# Recognition of a Microbacteriaceae DUF2470 protein by a nanobody

A valine on a β-strand marks the binding site of this DUF2470 domain-containing protein from Microbacteriaceae. The complementarity-determining regions (CDRs) of the starting nanobody converged on it, while the framework lay along a neighbouring helix. Every structure and binding effect described here was predicted by computation, and none was measured.

Target sequence: MSHRFDDAARAGVLGHMNGDHAEDNLLITRAHAPSDVEPADIVGAVMTDLDGDTGTWVATLVGGREVEVFVAWPGAPISERPHLRREIVALYDESCRRLGIEPRPHD

Starting nanobody: EVQLVESGGGLVQPGGSLTLSCAASGSISDMAMLAWYRQAPGKKRELVAGIFRNGTILYMDSVKGRFTISRDNAKNSVYLQMNSLRAEDTAVYYCAALRTGGGVSYYWGQGTLVTVSS

This is the structural model for those sequences.
């Protein structure tokens, strides 16, 4: 049973990822692209939901088709609000490694 | 390029209502997210409500049940109906849109001030 975070926690993460870090959404979805999707064909992404096991993104492909991308948190399962930031940072770093990209410094 | 212009802010008494409007200079039908954020003096900007392309609508807990986000694609407009306003809702409210087809583009309005005061 996946832990369900309250709306404030979800709004905080979704607002942060889609407001300040939308480029991270692109990297994450490219690094975890479904097997029938070329990573380079993903041209944009928005984070739409999360729970204690996964984050959910909608990726936009060249040509406009959209696909859902479900990505497990590196340290799943989680059930505590501070763990969301930890997992976002870890997932971003892992995604950069998969793509061969130097991750930006974290604050 | 899309420009967003907010309107409808003002001074209102606690318990009152306001409707914020956000007019876009172009189509909003292809936006991955349409949202209202707010920033109170001395605080970080925070998401108030959002509409995602997949139909999901999300509200922060403190406004759920009092605020309603909506859109009118034909008018290229986004709205925030704010009811039962409280002093804590005092902030500058920003309309935001995120487009993801053909790259990632953010659009932000200039903000409209809402003051809730006796």
């Amino acid at each position: 049973m996946s832990h369900r975070f309250d709306d404030a926690a979800r709004a905080g993460v979704l607002g942060h990822m889609n407001g300040d870090h939308a480029e991270d959404n692109l990297l994450i979805t490219r690094a975890h692209a479904p097997s029938d999707v070329e990573p380079a064909d993903i041209v944009g992404a928005v984070m739409t939901d999360l729970d204690g096991d996964t984050g959910t993104w909608v990726a936009t492909l060249v040509g406009g088709r959209e696909v859902e991308v479900f990505v497990a948190w590196p340290g799943a399962p989680i059930s505590e609000r501070p763990h969301l930031r930890r997992e976002i940072v870890a997932l971003y770093d892992e995604s950069c490694r998969r793509l061969g990209i130097e991750p930006r410094p974290h604050d | 390029e899309v420009q967003l212009v907010e309107s409808g802010g003002g001074l209102v008494q606690p318990g009152g209502s306001l409707t914020l409007s956000c007019a876009a200079s172009g189509s909003i039908s292809d936006m991955a997210m349409l949202a209202w954020y707010r920033q109170a003096p001395g605080k970080k900007r925070e998401l108030v409500a959002g509409i995602f392309r997949n139909g999901t609508i999300l509200y922060m807990d403190s406004v759920k049940g009092r605020f309603t986000i909506s859109r009118d694609n034909a008018k290229n407009s986004v709205y925030l109906q704010m009811n039962s306003l409280r002093a804590e809702d005092t902030a500058v409210y920003y309309c935001a849109a995120l487009r993801t087809g053909g790259g990632v583009s953010y659009y932000w309005g200039q903000g409209t001030l809402v003051t809730v005061s006796s």

Residues are numbered sequentially along each chain, without an antibody numbering scheme. Each round mutated the parent, meaning the best nanobody up to that point, and compared the variant with it.

## 1. Y59I

The mutation Y59I replaced a framework tyrosine that only grazed the target's Asp7. All told, the variant was predicted to bind about as strongly as the parent, which was retained.

Ile59 was just as peripheral, although the binder's Phe52 lost its contact with the target's Leu14. Position 59 probably contributed too little for the exchange to matter.

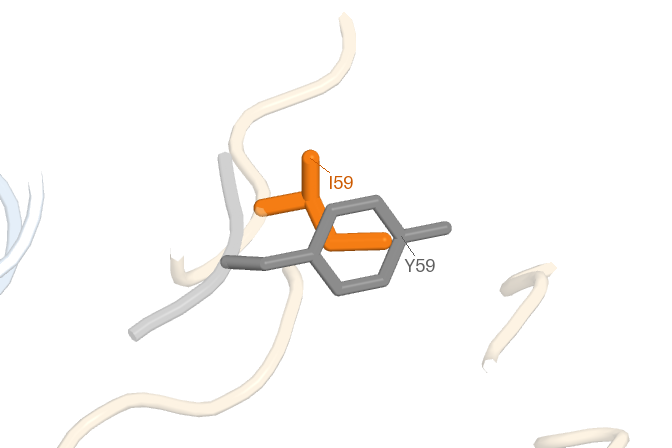
Y59I, with the old side chain in gray and the new in orange; target residues are blue in close-ups, but none is near enough to appear here. The close-ups each come from a single predicted structure, whose polar contacts are dashed; some don't hold up in repeat predictions, and the text doesn't count them.

## 2. M33Q

Met33 in CDR1 rested against the target's Asn18, and M33Q substituted a polar side chain of similar length. The predicted interaction suffered, and the mutation was dropped.

The variant could not be placed reliably on the target. Although glutamine can hydrogen-bond with asparagine, the flexible, nonpolar methionine may have fitted this spot better and cost less to strip of water.

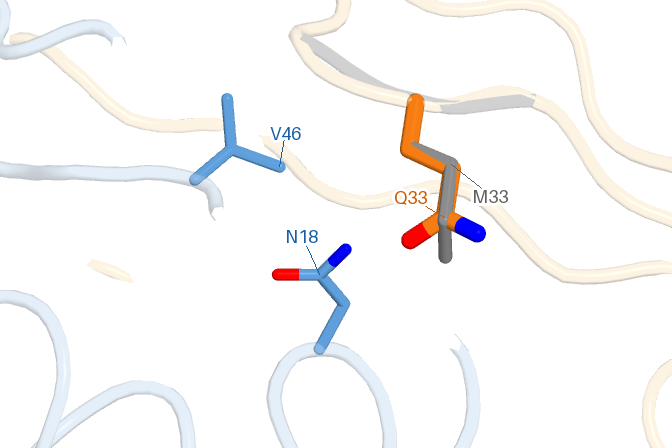
M33Q, laid onto the parent's pose, with the target's Asn18 and Val46.

## 3. F52Y

F52Y added a hydroxyl to a CDR2 ring that lay against the target's Leu14 and Val46. Compared with the parent, it produced looser predicted binding, so phenylalanine stayed.

No trustworthy model of the complex emerged. One possibility is that the hydroxyl found neither room nor a hydrogen-bonding partner beside these aliphatic side chains.

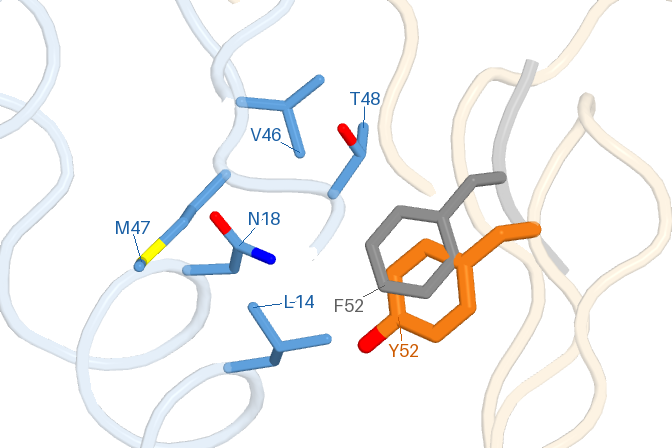
F52Y beside the target's Leu14, Asn18, Val46, Met47 and Thr48.

## 4. Y106R

Tyr106 in CDR3 touched the target's Gly19 and Ala22 and hydrogen-bonded to the Ala22 backbone. Y106R exchanged its ring for a long, positively charged side chain. All told, the variant was predicted to bind far more strongly, and it became the parent.

Arg106 still leaned on Ala22, but now hydrogen-bonded to the target's backbone at Gly19 and Asp20 and formed a salt bridge with Glu23. Elsewhere, the binder's Val104 gained contact with the target's Leu26, and the binder's Leu58 lost contact with the target's Arg10. The gain probably arose because a guanidinium group can both donate hydrogen bonds to backbone carbonyls and complement an acidic surface.

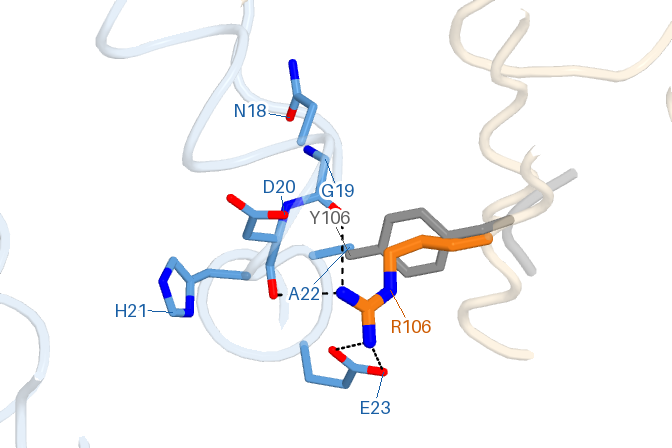
Y106R with the target's residues from Asn18 to Glu23.

## 5. G101S

G101S gave a small side chain to a CDR3 glycine that merely brushed the target's Thr60. The modelled interaction benefited, and the mutation joined Y106R in the parent.

Ser101 made only glancing contact with the target's Val43 and Thr60, while the binder's Leu58 regained its contact with the target's Arg10. These changes do not clearly explain the gain, though serine may have steadied the loop by restricting its backbone.

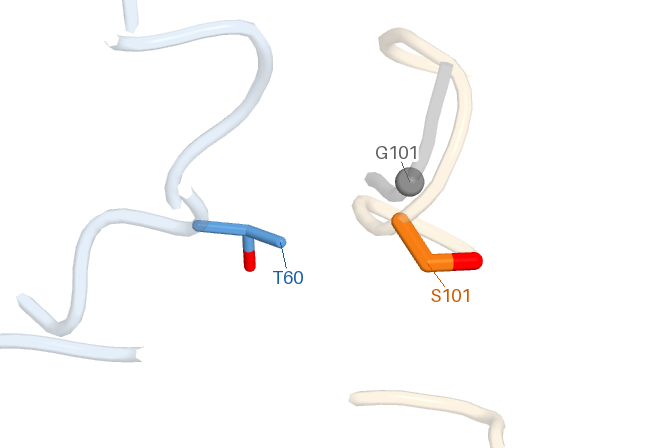
G101S near the target's Thr60.

## 6. V104R

Val104 in CDR3 sat on the target's Ala22 and Leu26, and V104R made it longer and charged. Relative to the parent, this produced much looser predicted binding and was not kept.

The variant's placement was uncertain, leaving its contacts unknown. Alanine and leucine form a nonpolar patch that plausibly suited a compact valine and offered little compensation for burying a charge.

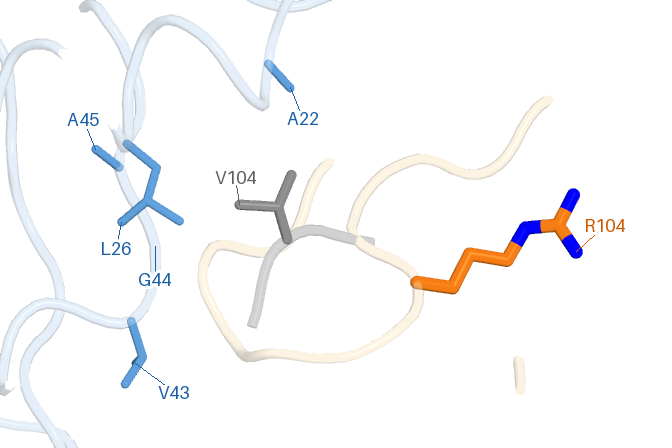
V104R, superimposed on the parent's pose, with the target's Ala22, Leu26 and Val43 to Ala45.

## 7. A32S

A32S added a hydroxyl to the CDR1 alanine touching the target's Val46. On balance, the variant was expected to bind more strongly, and it became the parent, carrying A32S/G101S/Y106R.

Ser32 met Val46 as alanine had, with no new hydrogen bond to the target. The contacts therefore leave the improvement unexplained; an effect on the loop's own conformation is one possibility.

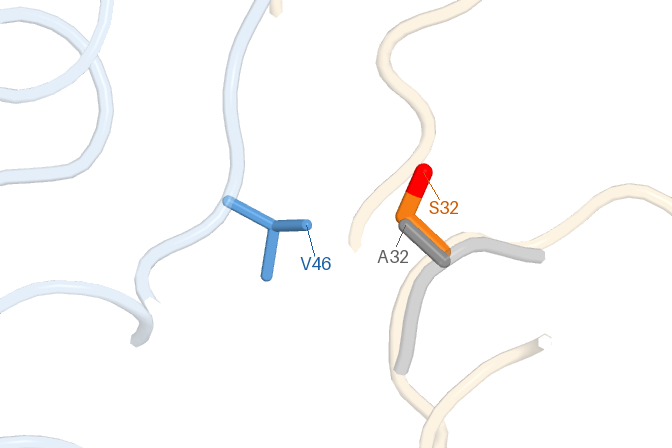
A32S beside the target's Val46.

## 8. G103I

Gly103 in CDR3 had shared a backbone hydrogen bond with the target's Val43 in the starting design, but only skimmed that residue in the parent. G103I introduced a bulky, branched side chain. The computed interaction suffered greatly, and glycine was retained.

Ile103 found no stable contact. The binder's Val104 lost its hold on the target's Ala22 and Leu26, and Arg106 lost its hydrogen bond to the target's Asp20. This suggests that glycine permitted a loop shape on which its neighbours depended.

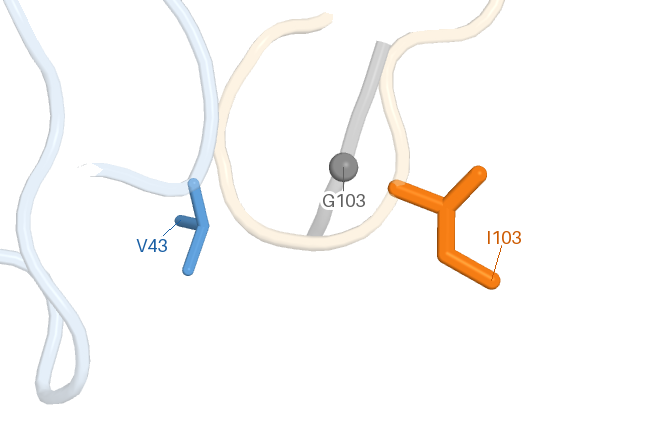
G103I near the target's Val43.

## 9. R106F

R106F put an aromatic ring in place of the arginine that engaged the target's Gly19, Asp20, Ala22 and Glu23. Against the parent, it produced far looser predicted binding and was discarded.

Phe106 lay on the target's Asn18 and Gly19, without the arginine's hydrogen bonds or salt bridge. In the framework, Tyr37 lost its hydrogen bond to Gly19, Trp108 no longer touched that glycine, and Asp61 shifted from the target's Ala8 to Asp7. The ring apparently both sacrificed polar interactions and disturbed nearby contacts.

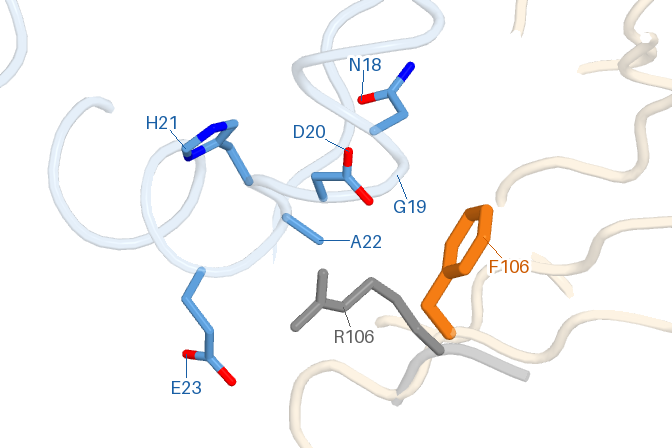
R106F with the target's segment from Asn18 to Glu23.

## 10. L98D

Leu98 in CDR3 nestled among the target's Asn18, Ala22 and Val46, spanning helix and strand. L98D replaced it with a shorter, acidic residue. All told, the variant was predicted to bind far more weakly, and leucine stayed.

No dependable binding geometry was obtained. A carboxylate in this central position would probably be costly to bury and would leave part of the leucine's space unfilled.

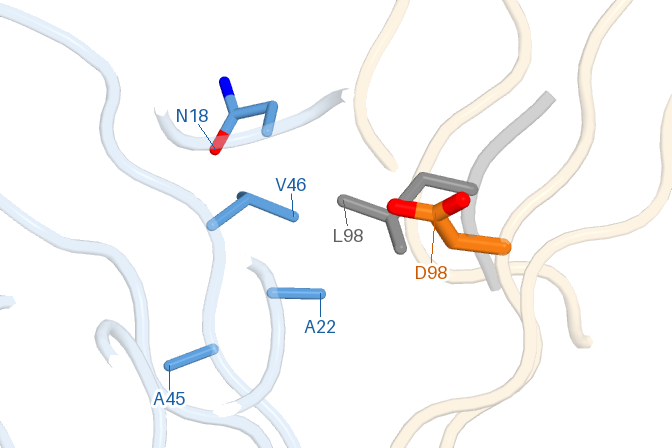
L98D among the target's Asn18, Ala22, Ala45 and Val46.

## 11. T100I

Thr100 in CDR3 lay over the target's Gly44 and Ala45 and hydrogen-bonded to its Thr60. T100I replaced the hydroxyl with an ethyl group. The predicted interaction suffered severely, so the parent stood.

Ile100 touched the target's Val43, Gly44, Ala45 and Thr60, but the hydrogen bond was gone. The binder's Leu58 and Val104 also lost contact with the target's Ala11 and Leu26, respectively. The missing hydroxyl, the added bulk or both could have been responsible.

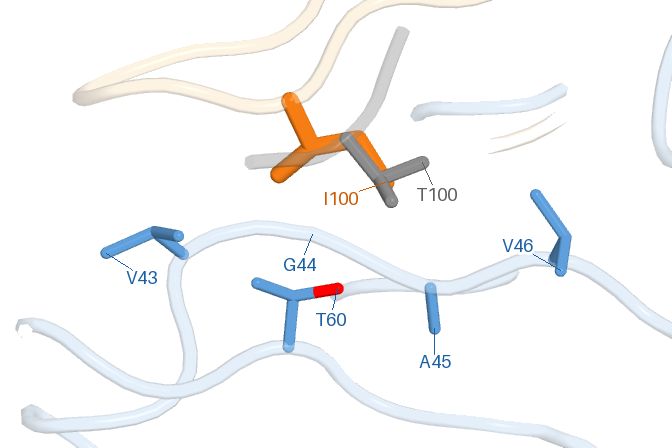
T100I with the target's Val43 to Val46 and Thr60.

## 12. R106A

R106A cut back to a methyl group the arginine that touched the target's Ala22, bonded to its backbone and paired with its Glu23. Compared with the parent, this produced looser modelled binding and was not adopted.

Ala106 made no persistent contact with the target, supporting the inference that the arginine's reach and polar interactions mattered. The penalty was milder than with phenylalanine, perhaps because alanine left the framework contacts intact.

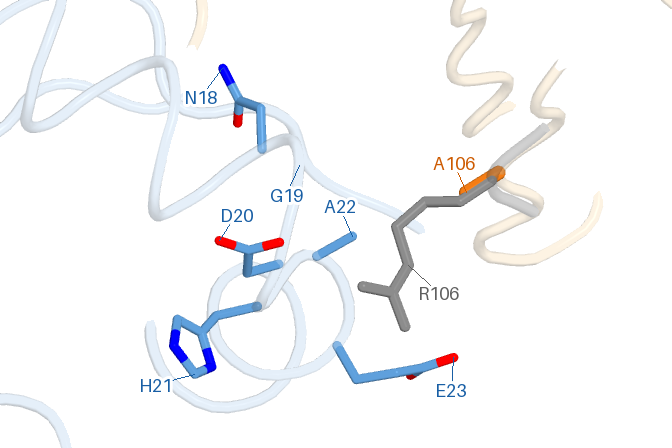
R106A alongside the target's Asn18 to Glu23.

## 13. L58F

Leu58 in CDR2 fitted against Ala11 and Leu14 on the target's helix, and L58F enlarged it to an aromatic ring. Overall, the variant was predicted to bind more weakly and was set aside.

Phe58 kept only the Leu14 contact, and the surrounding interface rearranged. The binder's Leu47 traded the target's Ala11 for Leu14, and its Met33 gained the target's Val46. Framework Asp61 left the target's Ala8 and paired with its Arg4, while framework Lys64 lost its salt bridge to the target's Asp7. The larger ring probably shifted the nanobody's seating on the helix, at a cost the new contacts did not repay.

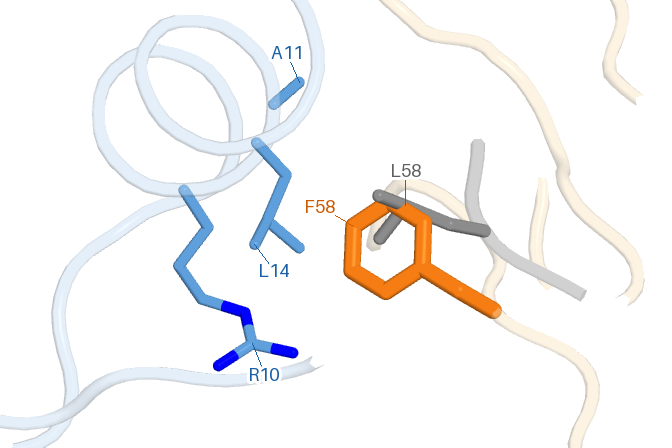
L58F beside the target's Arg10, Ala11 and Leu14.

## 14. T100A

T100A shortened the threonine that covered the target's Gly44 and Ala45 and hydrogen-bonded to its Thr60. The modelled interaction suffered heavily, and threonine remained.

Ala100 still touched Gly44 and Ala45, and a hydrogen bond to Thr60 now came from its backbone. The binder's Gly103 also regained its backbone bond with the target's Val43. Neither bond seemed to make up for the threonine side chain, and excess bulk could not explain this loss.

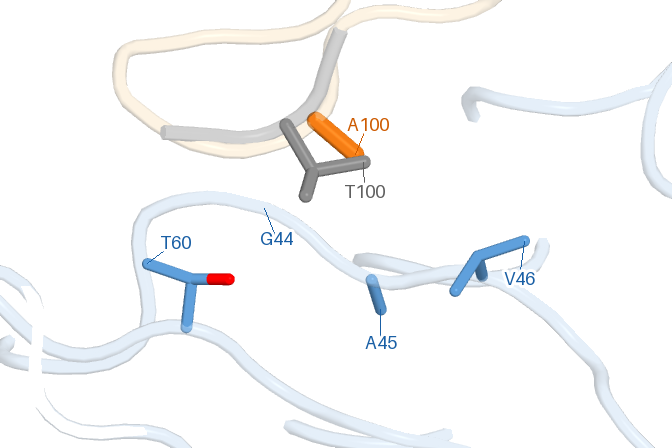
T100A with the target's Gly44, Ala45, Val46 and Thr60.

## 15. T100V

T100V preserved the shape of the threonine lying on the target's Gly44 and Ala45, but swapped a methyl for the hydroxyl bonded to its Thr60. Set against the parent, it produced much looser predicted binding and was rejected.

Val100 retained the packing and lost the hydrogen bond, with no contact changes elsewhere. Since larger, smaller and similarly sized replacements all fared poorly, the hydroxyl was the likeliest requirement.

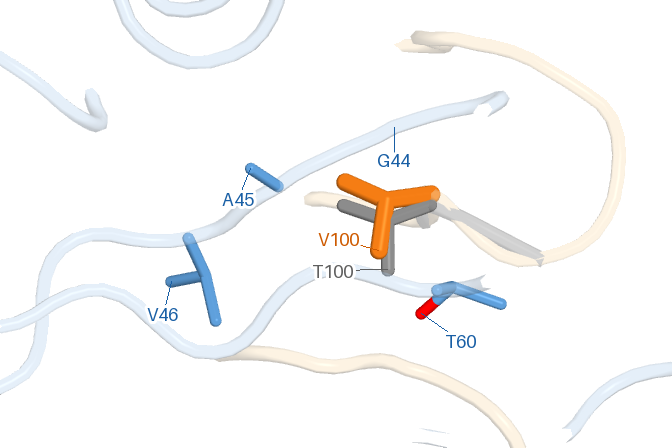
T100V near the target's Gly44, Ala45, Val46 and Thr60.

## 16. F52T

In the parent, Phe52 rested on the target's Val46 and Thr48. F52T exchanged its ring for a small polar side chain. All told, the variant was predicted to bind far more weakly, and the parent was kept.

Its position on the target could not be established with confidence. Together with F52Y, the result suggests that this site preferred a broad, wholly nonpolar side chain, and that removing the ring cost more than adding a hydroxyl.

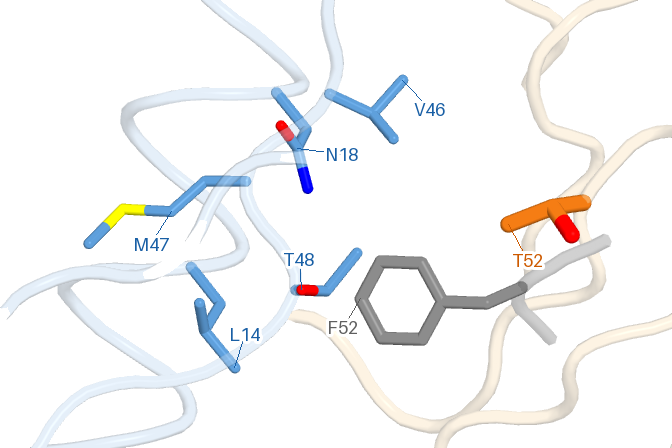
F52T with the target's Leu14, Asn18, Val46, Met47 and Thr48.

## What the target asks of a binder

The best design carried A32S/G101S/Y106R. It was predicted to bind far more strongly than the starting nanobody, with a confidently modelled interface.

Final nanobody: EVQLVESGGGLVQPGGSLTLSCAASGSISDMSMLAWYRQAPGKKRELVAGIFRNGTILYMDSVKGRFTISRDNAKNSVYLQMNSLRAEDTAVYYCAALRTSGGVSRYWGQGTLVTVSS

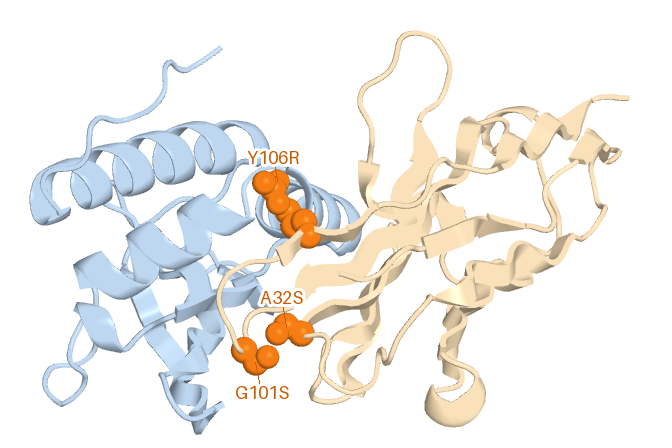
The final complex, with the target in pale blue, the binder in pale orange and the side chains that differ from the start as orange spheres.

The predictions favored a nonpolar core over the target's Asn18, Ala22 and Val46, supplied by the binder's Met33, Phe52 and Leu98. They also favored aliphatic residues on its flanks, with Leu58 against the target's Ala11 and Leu14, and Val104 against its Ala22 and Leu26. Polar groups were preferred where they had specific partners: arginine at binder position 106 for the target's Glu23 and nearby backbone, and threonine at 100 for its Thr60. Serine was favored at binder positions 32 and 101, for less evident reasons.

The binder's Tyr37, Leu47 and Trp108 lined the target's helix, and its Arg45, Arg53 and Lys64 paired with the target's Asp20, Glu66 and Asp7, respectively, although no mutation tested these positions.

On these predictions, a designer should avoid adding polarity to the core or charge at 104, placing a ring at 58 or 106, shortening Arg106, putting bulk at Gly103, and removing the hydroxyl at 100.